The target is the Activator of Hsp90 ATPase homologue 1/2-like C-terminal domain-containing protein from Streptomyces.

Target sequence: MTDSLPQQPVQGALGRAADGRWSLSLDRELDHPVEEVWAAITEAGQIPRWAPFVPDRDLDAPGPVELPESPGQEQAPRGEVRTVQPPRLLVFTWDEDELRFELTPTGGGTLLRFVHTFADRPQAPGYAAGWHLCLAALTGVLAGLDLPRAVGEEARAHGWEPLHAEYTGLFGEG

Starting antibody Fv, with the heavy and light chains each numbered sequentially: VH: EVQLVESGGGLVQPGGSLRLSCAASGYRSFLKNLNWVRQAPGKGLEWMGWIGRYFGSIIYADSVKGRFTFSLDTSKSTAYLQMNSLRAEDTAVYYCARFSSREDDHYWGQGTLVTVSS VL: DIQMTQSPSSLSASVGDRVTITCKASQNVEDFLAWYQQKPGKAPKALIYSASNRESGVPYRFSGSGSGTDFTLTISSLQPEDFATYYCQQLYSPPLTFGQGTKVEIK

The two are predicted to dock like this:
């Protein structure tokens, strides 16, 4: 049995974006300098260790990017890096969805605010469960842990289904 | 143009197994999620669950949980429905479908008939 | 689970008639409701999304209304090609349940 990812509280919010889409936000306090967190979320060599895609380049400049789930995937998701304001703000698209990472220094640490904007409300608890696991993996990457990737099929082994149920309750006033 | 094509239906005896395929084409990337829906002869539509492209997210309807398994092969743009321990009441046309709150993002396959009888 | 109850289960109507089909949800589903048309031997076809928005290419005689728990599909002047079975579906929370269907038959 492999070790579990670092545990994270079930916390998040579901709201409406200005264009009528849904916004899922997850906040994380990270015990690492903003520059380290910035590198982890922008470098193509680090992103696959925690995120559900393998970018074809660093996310350090505006413009197109391929976001395959694994190297060599045909018809991979595409994105567009919209905003890069090191070390504080990264915004890029993931097919028709938008992903936003806001970093705020907190005296030797970092507050990460993650926002995923998407169209279909029934997906919200699943996205929350998935990003919960990804952000837990990010914490492990920053701490230098060598954890198994908790995305795709592996997410279920790391507790995706119970998390889905908890986020369903959280978003449905349940 | 986006197309969903089911295959693999046929005649099977009670207690048997059958694997259905849903091939997706015409989409720039594989669909974010894929739903399975069945319709028994002369009956209405029954949602069976979905499988999400991202995070391995899978939700089963209670009626099929434990006996049916969804999977994806994104390299082939194909979803699979593995049906085990089949019963006569599983006789139905099986559809794969994409549902969305957005225009132009609703797609249904043509359906494939599964008949379970001795 | 959210139950979706359609009324009536069937109806007979003539070309030119105004037809009204209702769908009631057991819980608030906001406007996350779709309507489908299904002809014999064919897959369902989407008509309405988000309770009241017509899909591209759907004739203007089809309209949807309602929110929360009570929804209506209206066909303002029935045409020969509209004789079919109609289903509602909630898209608020899994299981993404369908109504039992309403068969519209020629009188």
């Amino acid at each position: 049995m492999t070790d579990s990812l670092p545990q994270q509280p079930v916390q998040g919010a579901l709201g409406r974006a200005a264009d009528g889409r849904w916004s899922l936000s997850l906040d994380r306090e990270l015990d690492h300098p903003v520059e380290e967190v910035w590198a982890a979320i922008t470098e193509a060599g680090q992103i696959p260790r925690w995120a559900p895609f393998v970018p074809d380049r660093d996310l350090d400049a505006p413009g197109p990017v391929e976001l395959p789930e694994s190297p060599g995937q045909e018809q991979a998701p595409r994105g567009e890096v919209r905003t890069v304001q090191p070390p504080r703000l990264l915004v890029f698209t993931w097919d028709e969805d938008e992903l936003r990472f806001e970093l705020t220094p907190t005296g030797g640490g970092t507050l990460l605010r993650f926002v995923h904007t998407f169209a279909d409300r029934p997906q919200a608890p699943g996205y929350a469960a998935g990003w919960h696991l990804c952000l837990a993996a990010l914490t492990g990457v920053l701490a230098g842990l060598d954890l198994p990737r908790a995305v795709g099929e592996e997410a279920r082994a790391h507790g995706w289904e119970p998390l889905h149920a908890e986020y369903t309750g959280l978003f449905g006033e349940g | 143009e986006v197309q969903l094509v089911e295959s693999g239906g046929g005649l099977v005896q009670p207690g048997g197994s059958l694997r259905l395929s849903c091939a997706a084409s015409g989409y720039r990337s594989f669909l974010k999620n894929l739903n399975w829906v069945r319709q028994a002869p002369g009956k209405g539509l029954e949602w069976m669950g979905w499988i999400g492209r991202y995070f391995g997210s899978i939700i089963y309807a209670d009626s099929v949980k434990g006996r049916f398994t969804f999977s994806l092969d994104t390299s082939k743009s194909t979803a699979y429905l593995q049906m085990n321990s089949l019963r006569a009441e599983d006789t139905a046309v099986y559809y794969c479908a994409r549902f969305s709150s957005r225009e132009d993002d609703h797609y249904w396959g043509q359906g494939t008939l599964v008949t379970v009888s001795s | 689970d959210i139950q979706m109850t359609q009324s009536p289960s069937s109806l007979s109507a003539s070309v030119g008639d105004r037809v009204t089909i209702t769908c009631k949800a057991s819980q608030n589903v906001e406007d996350f409701l779709a309507w489908y048309q299904q002809k014999p031997g064919k897959a369902p076809k989407a008509l309405i999304y988000s309770a009241s928005n017509r899909e591209s290419g759907v004739p203007y005689r089809f309209s949807g209304s309602g929110s929360g728990t009570d929804f209506t599909l209206t066909i303002s002047s029935l045409q020969p090609e509209d004789f079919a079975t109609y289903y509602c579906q909630q898209l608020y929370s899994p299981p993404l349940t369908f109504g039992q269907g309403t068969k519209v038959e020629i009188k």

Binding has not been measured, and every structure and outcome described here is a computed prediction.

The first trial is heavy p.Lys32Arg, in CDR-H1, and its predicted outcome for engagement of the target is no appreciable change. The lysine lies against target Glu96 and forms salt bridges with Glu96 and Asp97. Arginine keeps those bridges and also reaches Asp95. Either positive side chain appears to suit this acidic stretch, and the extra bridge brings no clear benefit. The starting sequence remains the working design, the best so far and the basis for the next comparison.

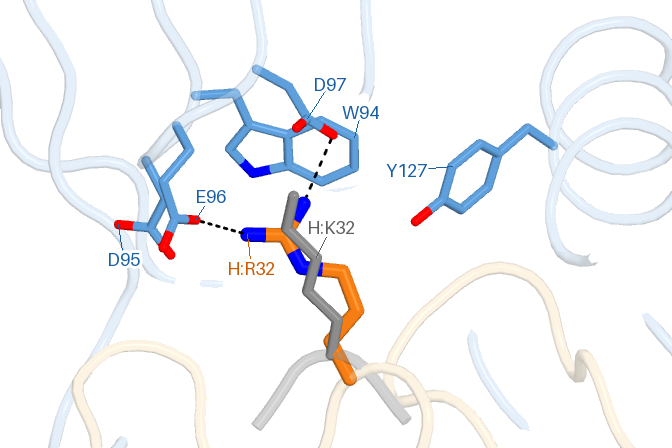
Heavy p.Lys32Arg near target Asp95, Glu96 and Asp97, with the old side chain in gray, the new one in orange and target residues in blue. Only one of the repeated predictions is pictured each time, with dashes for its possible hydrogen bonds; the description keeps to bonds found in a majority of the models.

Light p.Tyr92Leu, in CDR-L3, is predicted to make the antibody bind no differently. Tyrosine rests against target Arg121, and leucine does the same. Arginine has a hydrocarbon stem as well as a charged tip, so an aliphatic neighbor can plausibly serve as well as the tyrosine ring. The working design keeps Tyr92.

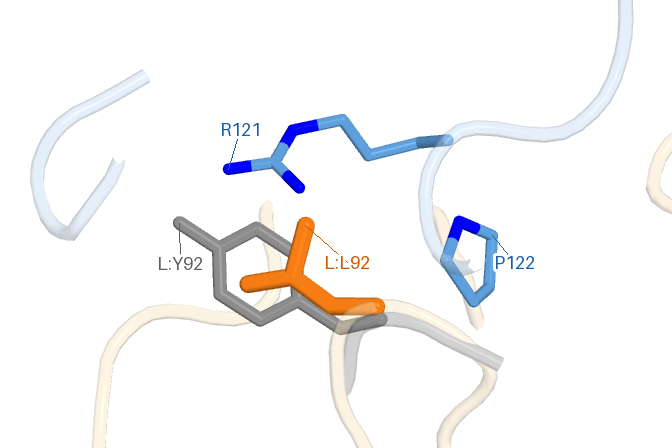
Light p.Tyr92Leu beside target Arg121 and Pro122.

The heavy p.Tyr54Lys variant, altered in CDR-H2, roughly keeps its predicted affinity. Tyrosine contacts target Glu69, Pro77 and Trp94, whereas lysine lies along Trp94 and Tyr127 and forms a salt bridge with Asp97. Heavy Lys32 meanwhile loses its own bridge to Asp97, and heavy Arg98 loses one to target Asp120. The new charge may therefore redistribute interactions more than add to them. Tyr54 stays.

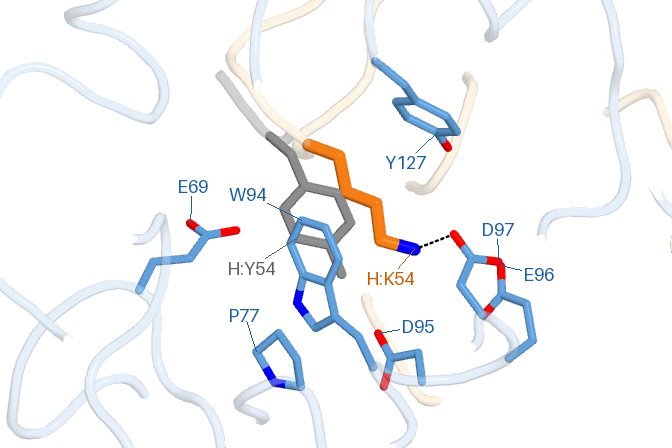
Heavy p.Tyr54Lys among target Glu69, Pro77, Trp94, Asp97 and Tyr127.

For heavy p.Arg102Leu, in CDR-H3, the computed outcome is essentially no change. Arginine only grazes target Ala119 and Asp120, while leucine settles against Arg21 and Ala119. The arginine seems to contribute little in this design, and the nonpolar contact that replaces it offers no evident advantage. The replacement is not carried forward.

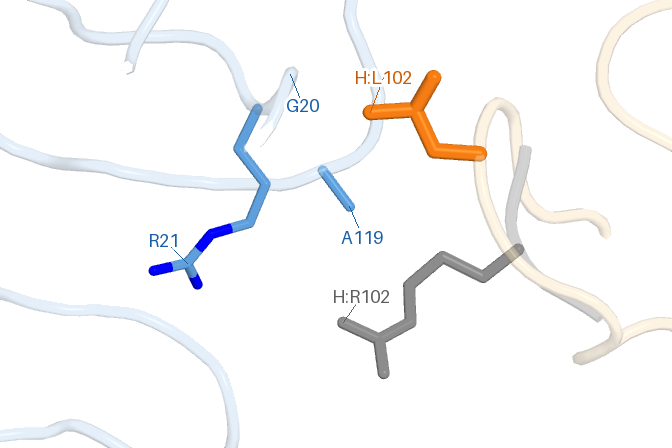
Heavy p.Arg102Leu next to target Gly20, Arg21 and Ala119.

Heavy p.Gly56Ser, in CDR-H2, leaves modelled binding much as it was. Glycine makes a backbone-to-backbone hydrogen bond with target Gly152. Serine instead bonds to the backbone of Glu153, touches Glu153 and Arg156, and uses its own backbone to bond with Arg156. There is evidently room for a small polar side chain, but one hydrogen-bonding arrangement appears about as useful as the other. Gly56 is retained.

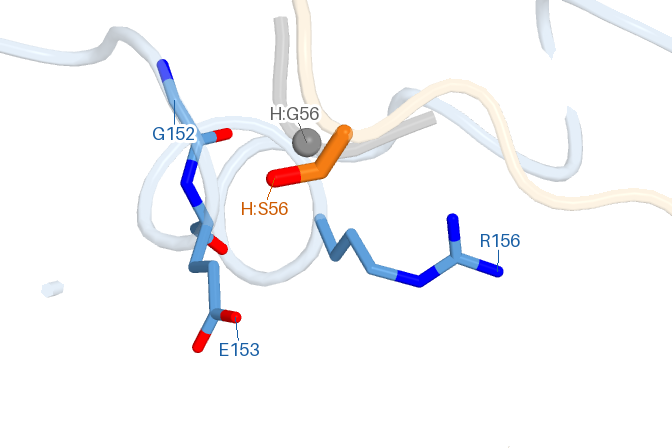
Heavy p.Gly56Ser alongside target Gly152, Glu153 and Arg156.

The light p.Leu91Phe variant, altered in CDR-L3, gains predicted affinity. Leucine scarcely reaches target Pro122, but phenylalanine lies against both Asp120 and Pro122, at the start of a target helix. An aromatic face is a good partner for a proline ring, and the larger side chain probably fills space that leucine leaves open.

Its light-chain neighbors also engage: the Tyr92 backbone forms a hydrogen bond with target Arg121, and Pro94 meets Pro122. The gain comes despite some losses, including the contact of light Phe32 with Arg121 and the hydrogen bond from heavy Ser29 to target Asp95. Phe91 enters the working design.

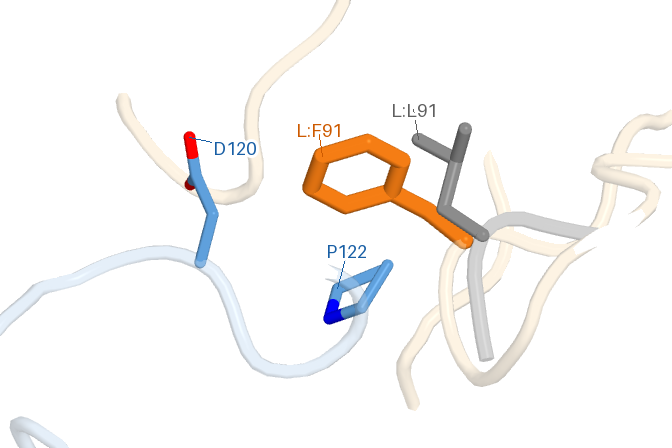
Light p.Leu91Phe at target Asp120 and Pro122.

The predicted outcome of heavy p.Ser57Gly, in CDR-H2, is no real change in engagement. Serine sits against Trp160 on a target helix, and glycine, with no side chain, all but loses that contact. Nearby, heavy Tyr54 gains contact with target Pro77 as heavy Arg53 gives it up. The serine contact seems either minor or readily compensated. The working design keeps Ser57.

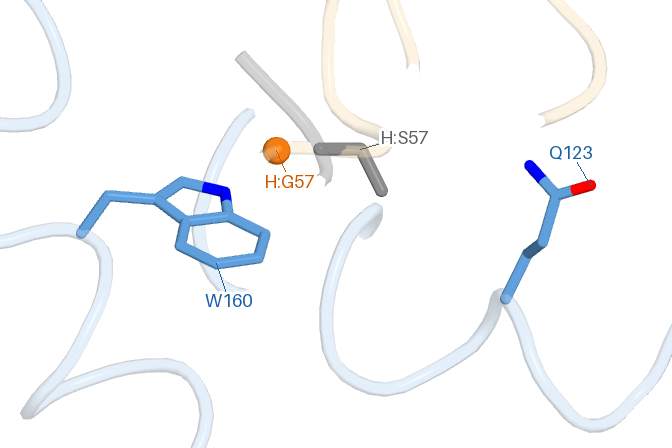
Heavy p.Ser57Gly near target Gln123 and Trp160.

Heavy p.Tyr27Leu, in CDR-H1, is expected to make the antibody bind about as before. Tyrosine brushes target Glu96, and leucine brushes Gln75. Heavy Arg28 gains a salt bridge with target Glu66, while heavy Arg98 loses its bridge with Asp120. Neither side chain at position 27 is substantially engaged, which probably explains the tolerance. Tyr27 remains.

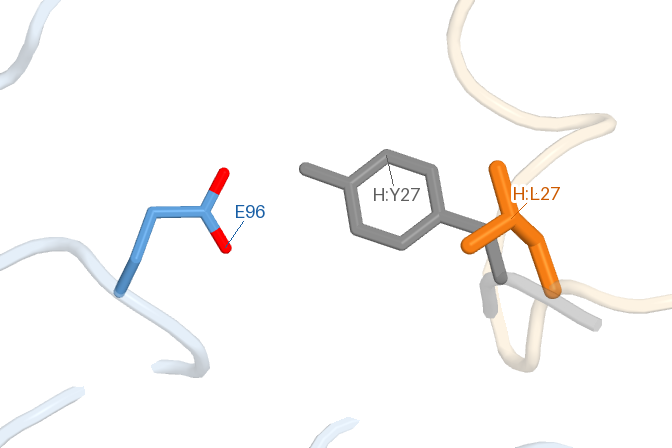
Heavy p.Tyr27Leu with target Glu96.

The heavy p.Ser57Val variant holds about the same computed affinity. Valine rests against target Trp160 just as serine does. A branched nonpolar group might be expected to suit an indole ring better, yet glycine, serine and valine all fare alike here. This suggests that position 57 contributes little, at least among small residues. The working design is unchanged.

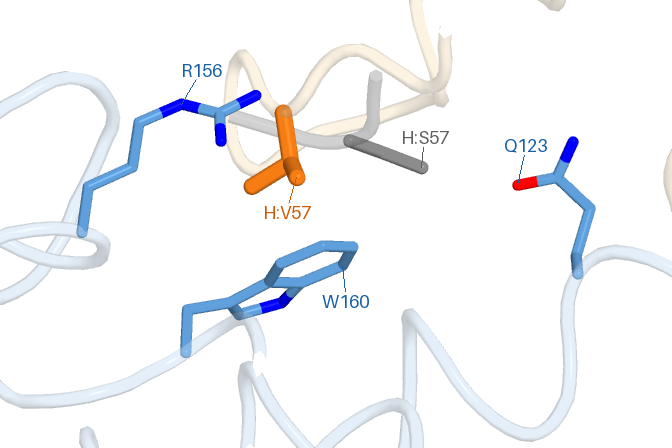
Heavy p.Ser57Val near target Gln123, Arg156 and Trp160.

For heavy p.Trp50Thr, in CDR-H2, the predicted outcome is a loss of engagement. Tryptophan covers target Pro122 and Gln123, whereas threonine leaves Pro122 and only just reaches Gln123. A new hydrogen bond between heavy Asn33 and target Asp120 does not make up the difference, and heavy Arg102 now lies near the like charge of target Arg16. The likeliest cause is the removal of a broad ring from the start of the helix, where a short side chain cannot span the gap. Trp50 is kept.

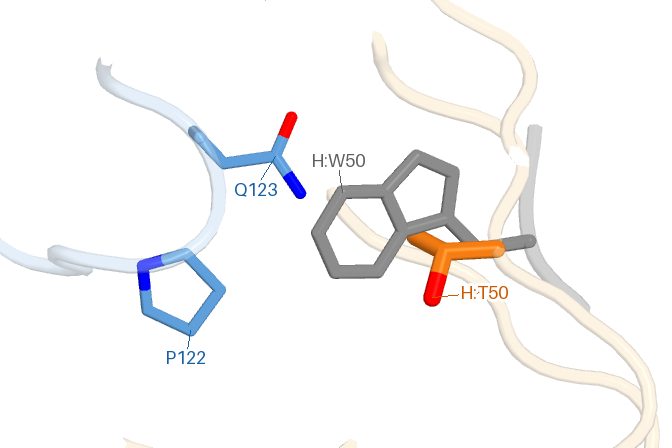
Heavy p.Trp50Thr facing target Pro122 and Gln123.

Light p.Phe91Lys is predicted to make the antibody bind far worse. The contacts of phenylalanine with target Asp120 and Pro122 dwindle to a glancing touch on Pro122. Although lysine could in principle pair with Asp120, no salt bridge appears. The backbone hydrogen bond from light Tyr92 to target Arg121 and the contact of light Pro94 with Pro122 both disappear, undoing gains that arrived with phenylalanine.

Of the residues tried here, the aromatic ring fares best and the charged chain suffers a large penalty. The site probably needs nonpolar bulk, and an unpaired charge may be costly to shield from water. Phe91 stays in the working design.

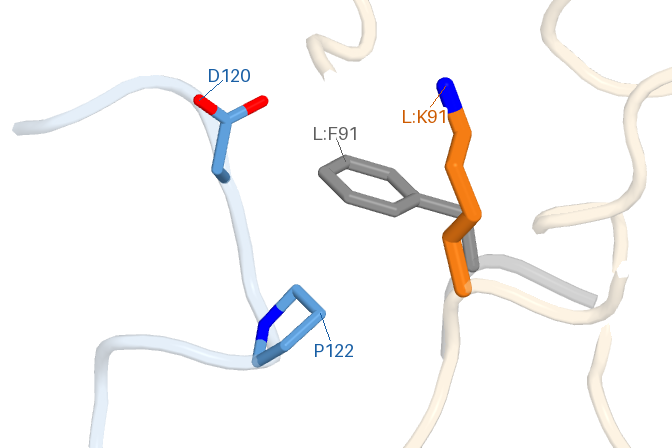
Light p.Phe91Lys at target Asp120 and Pro122.

The light p.Tyr92Trp variant gains modelled affinity. Tryptophan preserves both the side-chain contact and the backbone hydrogen bond that tyrosine makes with target Arg121, and it extends to Trp22 on a target strand. Light Ser93 also comes against target Glu173. Leucine and tyrosine, which performed alike earlier, engage only Arg121, so the advantage plausibly comes from an indole wide enough to meet Trp22 as well. Trp92 joins Phe91 in the working design.

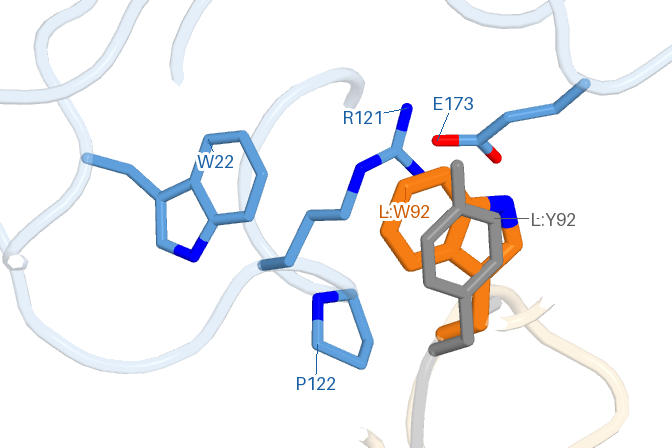
Light p.Tyr92Trp among target Trp22, Arg121, Pro122 and Glu173.

The computed outcome of heavy p.Arg102Tyr is weaker engagement. In the present working design, the arginine forms a salt bridge with target Glu96 and lies against Ala119. Tyrosine keeps Ala119, adds Gly20 and Arg21, and bonds to the backbone of Asp19, but it cannot supply the bridge. Hydrogen bonds from heavy Tyr54 to target Asp95 and from the heavy Ile58 backbone to target Arg156 are lost too.

These losses may outweigh the new contacts. Leucine was tolerated at this position in an earlier design, where the arginine had no such bridge, so the result does not establish a general need for positive charge. Arg102 is retained.

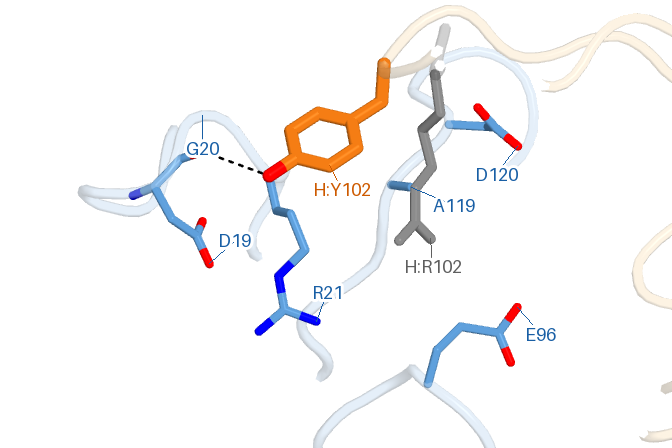
Heavy p.Arg102Tyr with target Asp19, Gly20, Arg21, Glu96 and Ala119.

Light p.Pro94Leu, in CDR-L3, is predicted to make the antibody bind better. Both proline and leucine lie against target Pro122, so the local contacts do not explain the gain. Leucine may fit that nonpolar ring more closely or let the loop settle differently.

The visible changes are in the heavy chain. Arg53 forms salt bridges with target Asp95 and Glu96 while leaving Pro77, and Lys32 gains a backbone hydrogen bond to target Gln123 while losing its bridge to Asp97. The bond between heavy Gly56 and target Gly152 also goes. A small shift of the whole interface may thus contribute. Leu94 is carried into the working design.

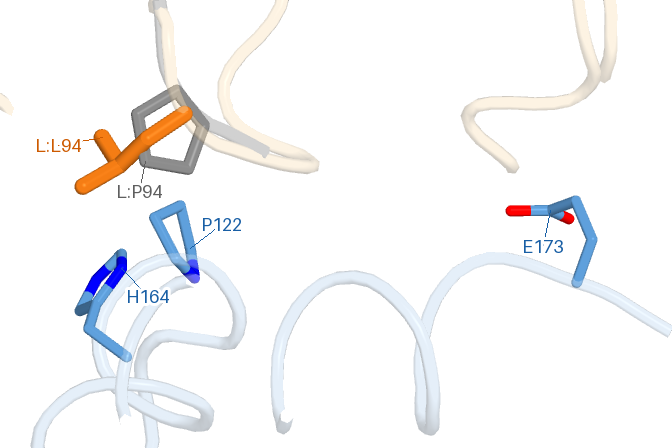
Light p.Pro94Leu near target Pro122, His164 and Glu173.

The heavy p.Phe30Ala variant, altered in CDR-H1, keeps approximately the same predicted affinity. Phenylalanine only skims target Gln75, and alanine has no consistent contact with the target. Heavy Ser101 loses some contact with target Asp120, without evident cost. A large ring apparently adds little when it sits at the margin of the interface. Phe30 remains.

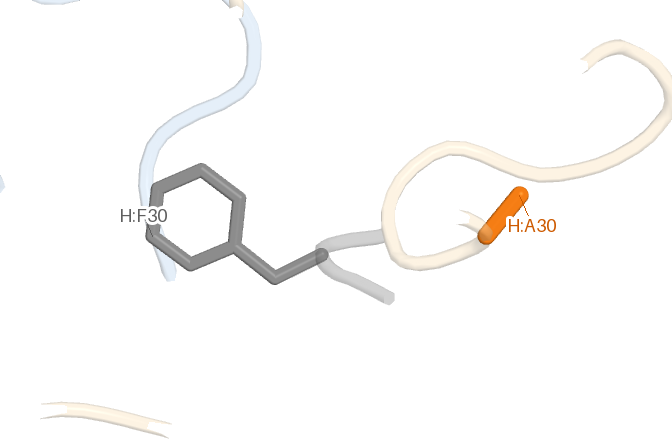
Heavy p.Phe30Ala, with the old binder laid onto the new pose and no target residue close enough to be drawn.

The best design overall carries light p.Leu91Phe/p.Tyr92Trp/p.Pro94Leu with the original heavy chain. It is predicted to bind far better than the starting antibody, and its interface is modelled with confidence.

Final sequence: VH: EVQLVESGGGLVQPGGSLRLSCAASGYRSFLKNLNWVRQAPGKGLEWMGWIGRYFGSIIYADSVKGRFTFSLDTSKSTAYLQMNSLRAEDTAVYYCARFSSREDDHYWGQGTLVTVSS VL: DIQMTQSPSSLSASVGDRVTITCKASQNVEDFLAWYQQKPGKAPKALIYSASNRESGVPYRFSGSGSGTDFTLTISSLQPEDFATYYCQQFWSLPLTFGQGTKVEIK

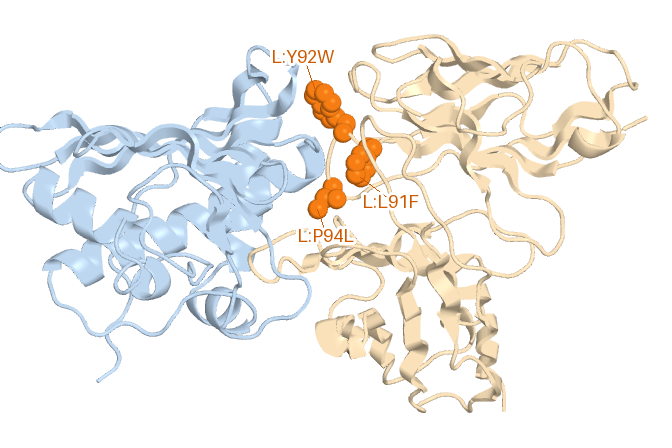
The whole final complex, with the target in pale blue, the binder in pale orange and the side chains that differ from the start as orange spheres.

The predictions favor, above all, a close nonpolar enclosure of target Asp120 to Gln123. Light position 91 does best with an aromatic ring against Asp120 and Pro122, light 92 with a tryptophan spanning Arg121 and Trp22, and light 94 with leucine beside Pro122. Heavy Trp50 covers Pro122 and Gln123, and light Leu96 adds to the surface around the proline.

Other contacts in the final model are plausible supports, although the trials do not establish their individual worth. Heavy Phe55 occupies a nonpolar patch formed by target Pro52, Trp94, Tyr127, Gly130, Trp131 and Cys134, and heavy Ile59 meets target Trp160 and His164. Positive side chains at heavy 32 and 53 face the acidic loop at target Asp95 and Glu96, while heavy Ser101 hydrogen-bonds to target Asp120. Heavy Lys65 pairs with target Glu161, and light Glu30 with target Arg16.

The predictions disfavor lysine at light 91 most strongly, and also a short side chain such as threonine at heavy 50 and tyrosine at heavy 102. The replacements tried at heavy 27, 30, 32, 54, 56 and 57 make little difference, even when they add a salt bridge or hydrogen bond. For this target, the models favor fitting aromatic and aliphatic side chains around Arg121 and Pro122 over adding polar contacts elsewhere.